# Editing a minibinder against a CENP-V/GFA domain-containing protein

The target is a CENP-V/GFA domain-containing protein from Aspergillaceae.

Target sequence: MSFFPTPTSERSTHQGSCHCGAVRFHFSLSPPLSEYPVVNCNCSICSKNGYLLVYPSLKDFTLESGDETIRTHQFGRHQAKHEFCGTCGSSCFIRLVGEDAPSIVAVNVRLLEECDLDKLNYKKVDGRSF

Starting binder: GSEEERREAVRELERLFLELKVYVEISGEDEVAERALREMERSYRRFKRRGGRGARRVLRRFRRWYRRYFRLR

All structures and binding outcomes here are computed predictions, not experimental measurements.

## Tyr23→Met

Replacing Tyr23 in binder helix 1 with methionine leaves predicted binding about the same. The tyrosine rests against target Cys41, Gly127 and Phe130, whereas methionine keeps Cys41 and reaches target Phe3. A flexible hydrophobic chain may make up for the lost ring by finding another partner. The parent sequence, meaning the best design so far and the basis of each new variant, remains the starting binder.

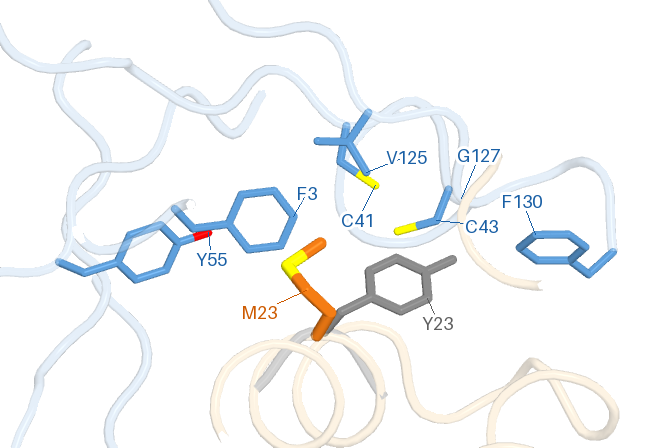
Tyr23→Met, with the old side chain gray, the new one orange, and target residues including Phe3, Cys41 and Phe130 blue. Here and below, any dashes link polar atoms that lie close in one sampled model; some don't hold up in repeat predictions, and the text doesn't count them.

## Ile26→Glu

Predicted binding is weaker with Ile26→Glu in helix 1. The isoleucine lies against target Ile94, and its backbone hydrogen-bonds to target His82. The variant cannot be placed reliably on the target, so its contacts are unknown. Putting a charge against a hydrophobic surface is a plausible cost, and the edit is dropped.

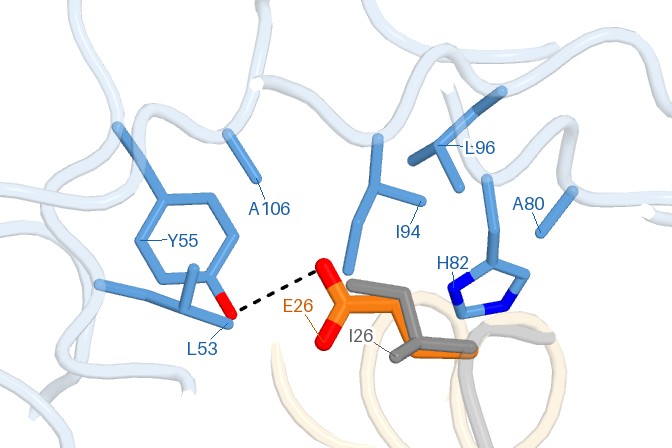
Ile26→Glu among target residues including His82, Ile94 and Leu96.

## Ile26→Ser

Serine at the same position also weakens predicted binding, and again no dependable arrangement of the complex emerges. Serine is small and neutral, so charge alone cannot explain both results. Both edits remove the branched hydrocarbon that meets target Ile94, which suggests that this nonpolar contact matters. Ile26 stays.

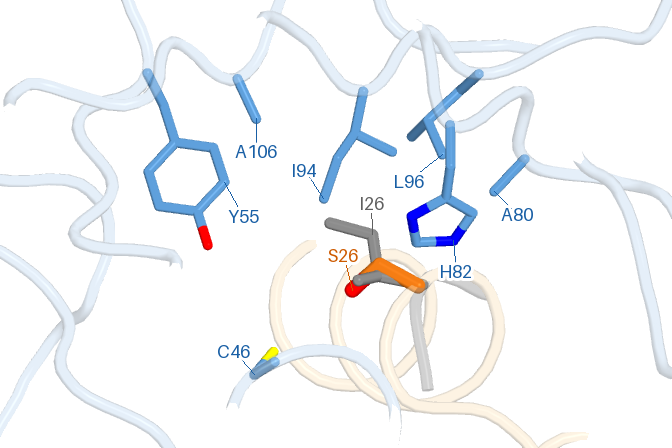
Ile26→Ser near target Tyr55, His82 and Ile94.

## Gly28→Val

Gly28→Val, in the loop after helix 1, makes predicted binding stronger. Glycine only grazes target Phe75 and Gly76, while valine supplies a nonpolar side chain that settles against both. The binder also shifts: its Glu19 and Leu20 reach target Met1, and its Lys21 moves away from the like-charged target Arg77. The gain could come from the local contact or from this repositioning. Val28 enters the parent sequence.

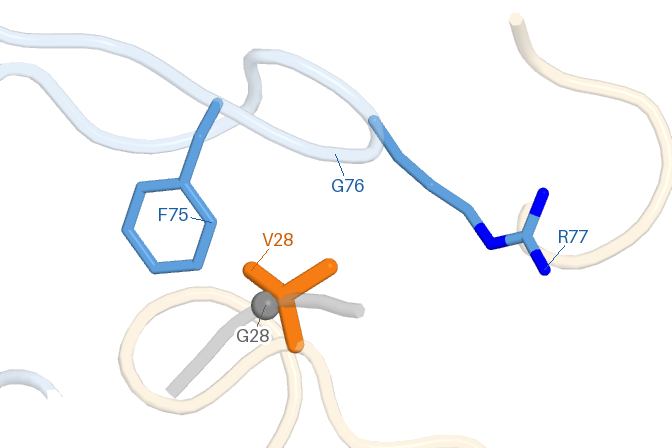
Gly28→Val beside target Phe75, Gly76 and Arg77.

## Glu39→Arg and Arg67→Glu

Together, Glu39→Arg in helix 2 and Arg67→Glu in helix 3 give stronger predicted binding. Glu39 hardly reaches target Phe130, but arginine lies against it, a pairing that suits a long cationic side chain and an aromatic ring. Binder Val32 also meets Phe130 as binder Arg35 leaves it. Position 67 has no lasting target contact in either form, although its charge reversal could act indirectly. Neither edit can be credited alone, and both are carried forward.

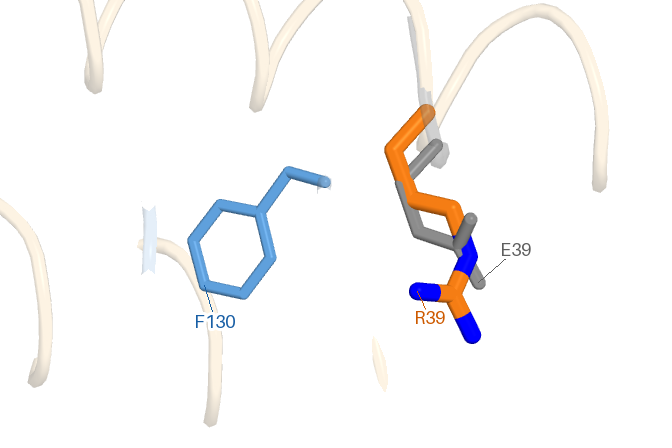
Glu39→Arg next to target Phe130.

## Tyr23→Ala

Trimming Tyr23 to alanine weakens predicted binding. In the current parent sequence, this tyrosine spans target Phe3, Cys41, Val125, Gly127 and Phe130 and hydrogen-bonds to the Gly127 backbone. Alanine retains only Phe3, and the binder shifts, bringing its Lys21 back toward target Arg77. A methyl group is probably too short to bridge this surface, and the edit is discarded.

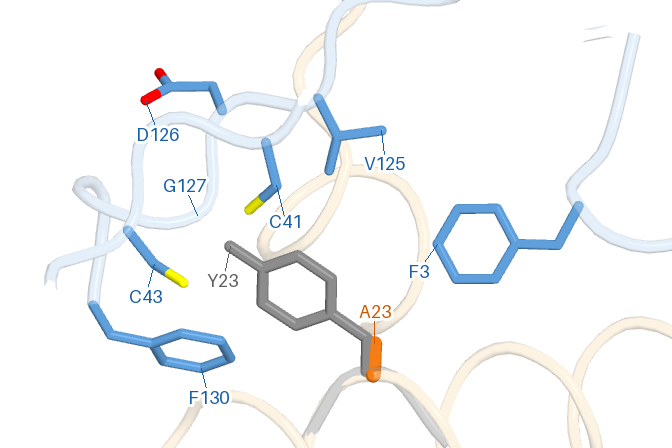
Tyr23→Ala with target Phe3, Cys41, Val125, Gly127 and Phe130.

## Leu59→Tyr

Predicted binding is much weaker after Leu59→Tyr in helix 3. Neither residue makes a persistent target contact, so direct contacts do not explain the result. The binder does shift, separating its Leu20 from target Phe130 and its Val22 from target Leu96. Perhaps the larger ring disturbs how the binder's helices fit together. Leu59 is retained.

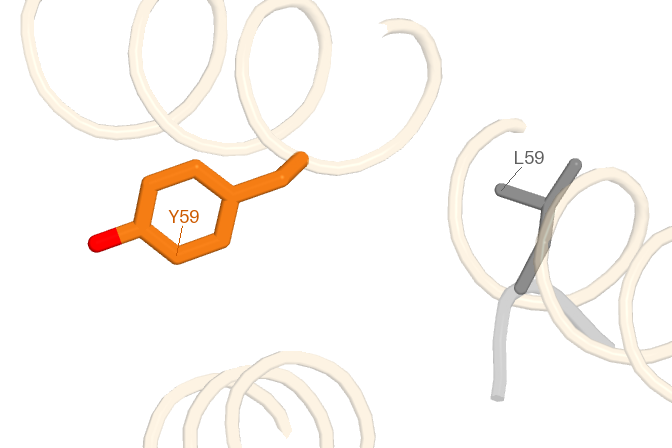
Leu59→Tyr, with the old binder laid onto the new pose and no target residue close enough to draw.

## Glu19→Leu and Leu72→Gln

The variant combining Glu19→Leu in helix 1 with Leu72→Gln near the binder's C terminus has much weaker predicted binding. Leu19 still touches target Ser2, Phe3 and Phe4, but cannot reproduce glutamate's hydrogen bond to the Phe3 backbone. Gln72 makes a backbone hydrogen bond to target Arg77 but gives up leucine's packing against Arg77 and Gln79. Either loss could matter, and neither edit is kept.

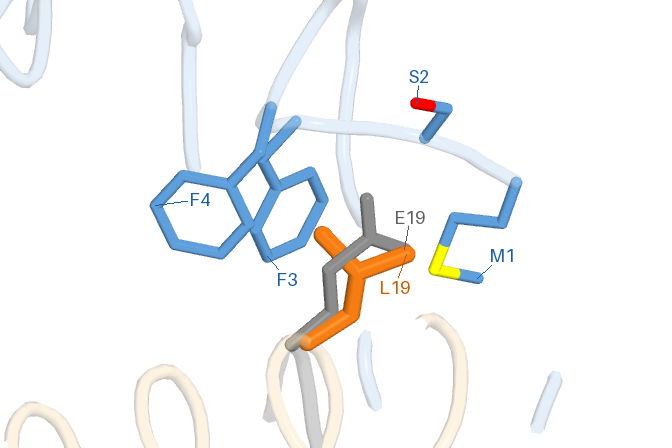
Glu19→Leu alongside target Met1, Ser2, Phe3 and Phe4.

## Tyr23→Leu

With leucine at binder position 23, predicted binding is much weaker. Leucine keeps target Val125 and Phe130 but loses Phe3, Cys41 and the hydrogen bond to Gly127. Hydrophobicity alone seems insufficient. Tyrosine and methionine both reach Cys41, while alanine and leucine do not, so reach and shape may be what counts, though methionine was tried in an earlier parent sequence. Tyr23 remains.

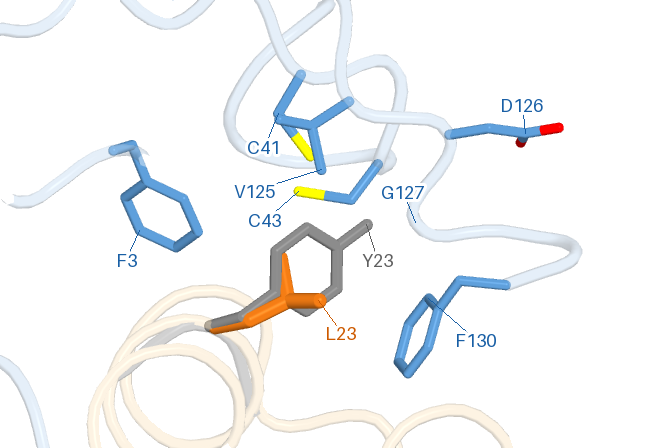
Tyr23→Leu amid target Phe3, Cys41, Val125 and Phe130.

## Tyr69→Leu

Tyr69→Leu in helix 3 leads to weaker predicted binding. Tyrosine leans on target Arg77 and hydrogen-bonds to it through the binder backbone. Leucine touches target Arg77 and Gln79 without that bond, and binder Val32 loses target Gly127 and Phe130. The flat ring may help seat this end of the helix beside the arginine. The parent sequence is unchanged.

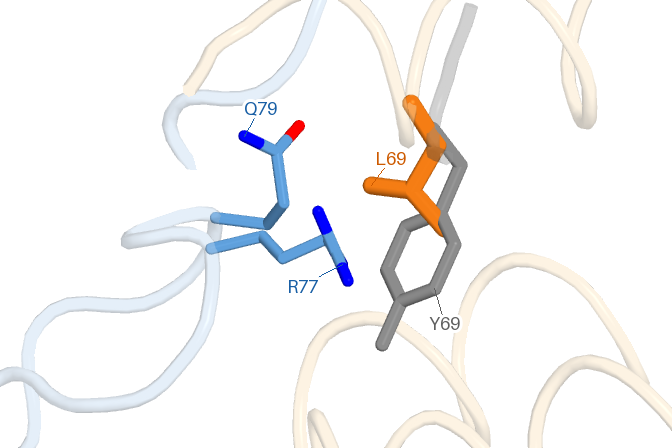
Tyr69→Leu beside target Arg77 and Gln79.

## Ala36→Gly

Ala36→Gly in helix 2 makes predicted binding much weaker. Both residues merely brush target Phe130, so the local contact explains little. Elsewhere, binder Val22 loses target Leu96 and binder Tyr23 loses target Val125. Glycine tends to destabilize helices, and a looser helix 2 might alter how helix 1 meets the target. Alanine is kept.

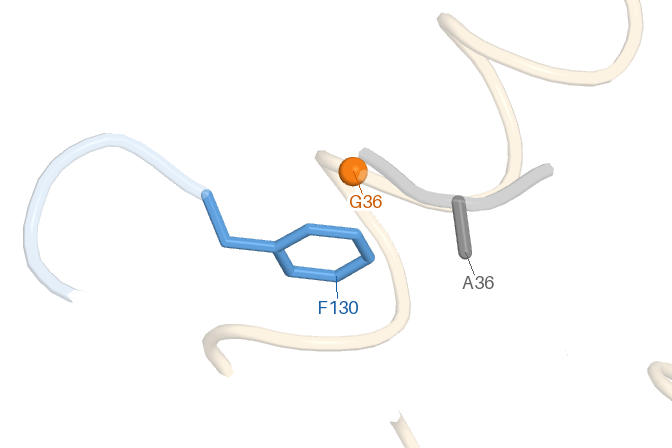
Ala36→Gly near target Phe130, with the old binder superimposed on the new pose.

## Glu25→Gln

Much weaker predicted binding follows Glu25→Gln in helix 1. Glutamine preserves the contact with target Gln79 and even adds a hydrogen bond to its backbone. Meanwhile, binder Lys21 switches from the backbone of target Glu99 to that of Asp100. These contacts do not readily explain so large a loss. The negative charge may be useful near target Arg77, its salt-bridge partner in the starting complex. Glu25 stays.

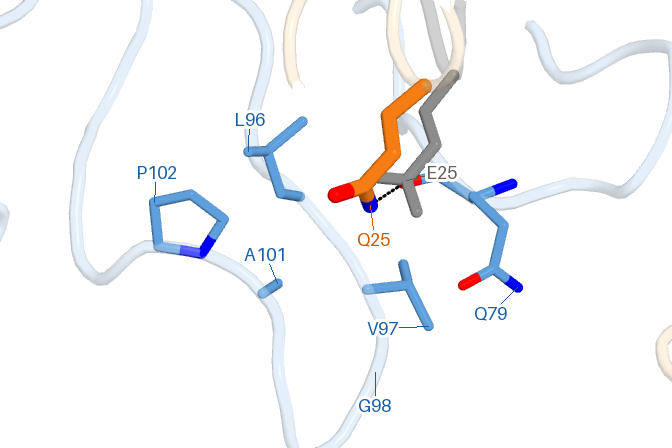
Glu25→Gln with target residues including Gln79, Leu96 and Pro102.

## Val28→Gly

Returning the loop residue Val28 to glycine strengthens predicted binding. Close contact with target Phe75 and Gly76 fades, but the backbone of binder Ile26 regains its hydrogen bond to target His82, and binder Arg35 returns to target Phe130. Glycine's flexibility may help the loop settle. Since valine was favored before Arg39 and Glu67 arrived, the preference here appears to depend on the rest of the binder. The parent sequence now carries Gly28, Arg39 and Glu67.

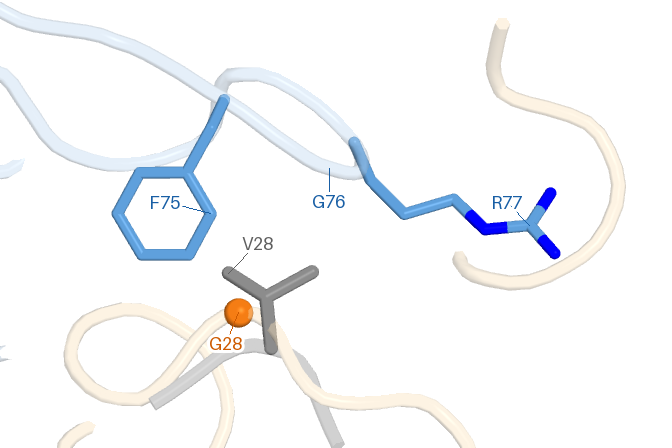
Val28→Gly next to target Phe75, Gly76 and Arg77.

## Phe70→Leu

Predicted binding becomes much weaker with Phe70→Leu in helix 3. The backbone of Phe70 hydrogen-bonds to target Arg77, whereas leucine has no consistent target contact. The binder shifts, its Glu19 and Leu20 leave target Met1, and its Lys21 approaches the positive Arg77. Because the lost bond involves the backbone, the side chain's influence is presumably indirect. The edit is not kept.

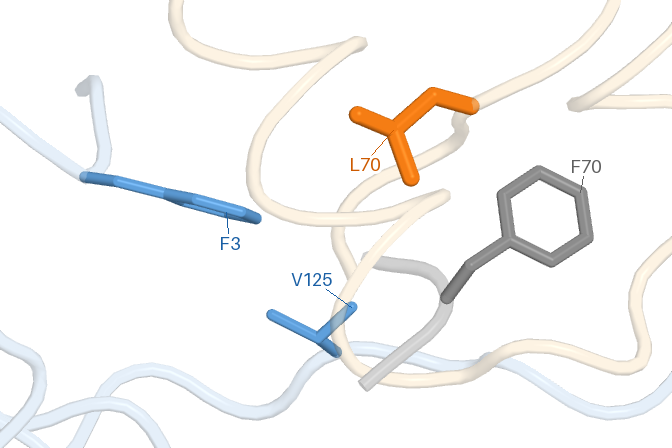
Phe70→Leu with target Phe3 and Val125, the old binder overlaid on the new pose.

## Ala36→Met

Enlarging Ala36 to methionine gives weaker predicted binding. The longer chain makes fuller contact with target Phe130, but binder Glu19 and Leu20 lose target Met1, and Glu19 loses its hydrogen bond to the backbone of target Phe4. Taken with the glycine variant, this suggests that alanine supports helix 2 without crowding its surroundings. Ala36 remains in the parent sequence.

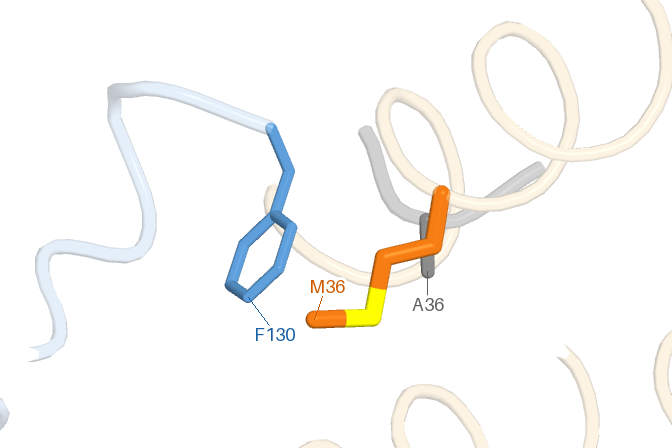
Ala36→Met beside target Phe130.

## Phe70→Glu

Phe70→Glu leaves predicted binding essentially unchanged. Glutamate preserves the backbone hydrogen bond to target Arg77 and adds a salt bridge with it. An aromatic ring therefore seems dispensable here: what phenylalanine and glutamate share, and leucine lacks, is the link to Arg77. The extra charge pair brings no clear benefit, so the parent sequence keeps Phe70.

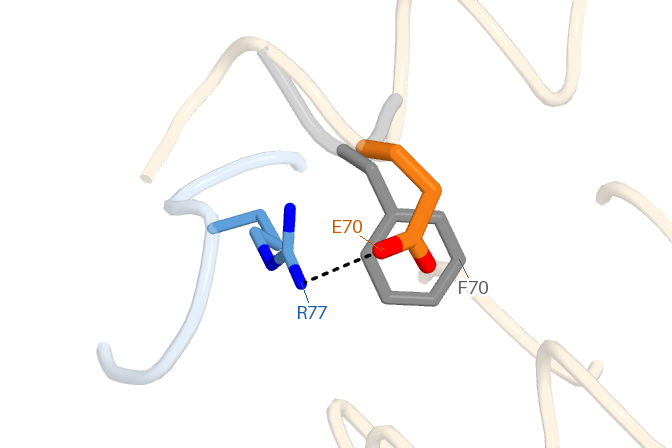
Phe70→Glu next to target Arg77.

## Val22→Leu

The helix 1 edit Val22→Leu weakens predicted binding. Valine nestles among target Phe4, Leu96 and Pro102. Leucine adds target Phe3, Tyr55 and Ile104 but loses Pro102, as does binder Leu18, while binder Glu19 loses its packing against target Met1 and Phe4. The larger side chain may gain its contacts by displacing its neighbors. Val22 is retained.

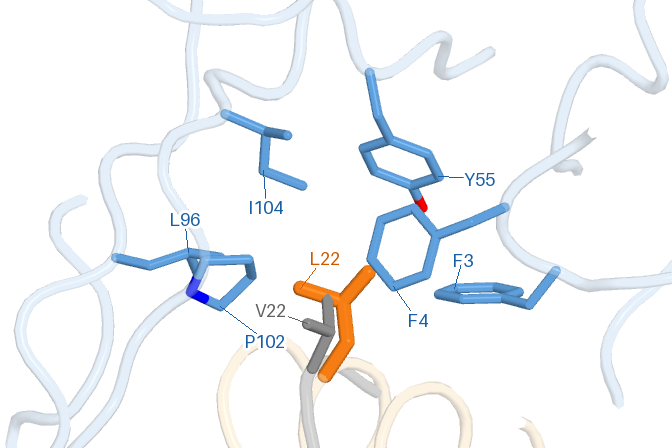
Val22→Leu among target Phe3, Phe4, Tyr55, Leu96, Pro102 and Ile104.

## Tyr69→Trp

Tryptophan in place of Tyr69 makes predicted binding much weaker. Tyrosine sits against target Arg77 and Gln79, but tryptophan meets target Phe130 in a shifted complex where binder Tyr23 no longer touches target Cys41. With both smaller leucine and larger tryptophan disfavored, tyrosine's size and shape appear to suit this position. The edit is dropped.

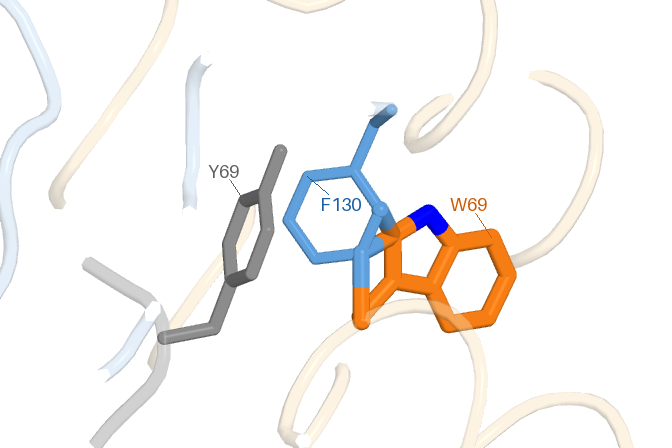
Tyr69→Trp near target Phe130, with the old binder laid onto the new pose.

## What this target wants from a binder

The best design overall is the parent sequence left by Val28→Gly. It differs from the start only by Glu39→Arg and Arg67→Glu, yet its predicted binding is much stronger, and its interface is modelled with confidence.

Final binder: GSEEERREAVRELERLFLELKVYVEISGEDEVAERALRRMERSYRRFKRRGGRGARRVLRRFRRWYERYFRLR

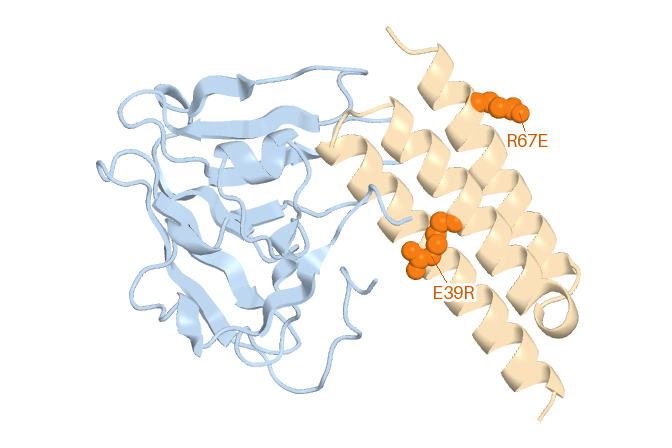
The final complex, with the target pale blue, the binder pale orange, and side chains that differ from the start as orange spheres.

The predictions favor a helix 1 that carries much of the interface through closely fitted side chains. Binder Leu18 and a compact Val22 cover target Phe4 and Pro102, while a hydrophobic Ile26 meets target Ile94. Position 23 appears to need enough reach for target Cys41, as tyrosine or methionine provides. Glutamate is favored over glutamine at position 25. Binder Glu19 hydrogen-bonds to the target's N-terminal backbone, though no variant isolates its contribution.

Beyond that helix, the predictions favor Arg39, against target Phe130, in combination with Glu67, and in that setting they prefer glycine to valine at position 28. At the binder's C-terminal end, Tyr69 and Leu72 lie against target Arg77 and Gln79, and either phenylalanine or glutamate at position 70 maintains the backbone bond to Arg77.

The predictions disfavor serine or glutamate at binder position 26, alanine at 23, leucine at 22, 23, 69 or 70, and tryptophan at 69. They also favor keeping Ala36 and Leu59, despite their having little or no target contact. An added contact is not enough by itself, since several variants gain one locally while predicted binding becomes weaker.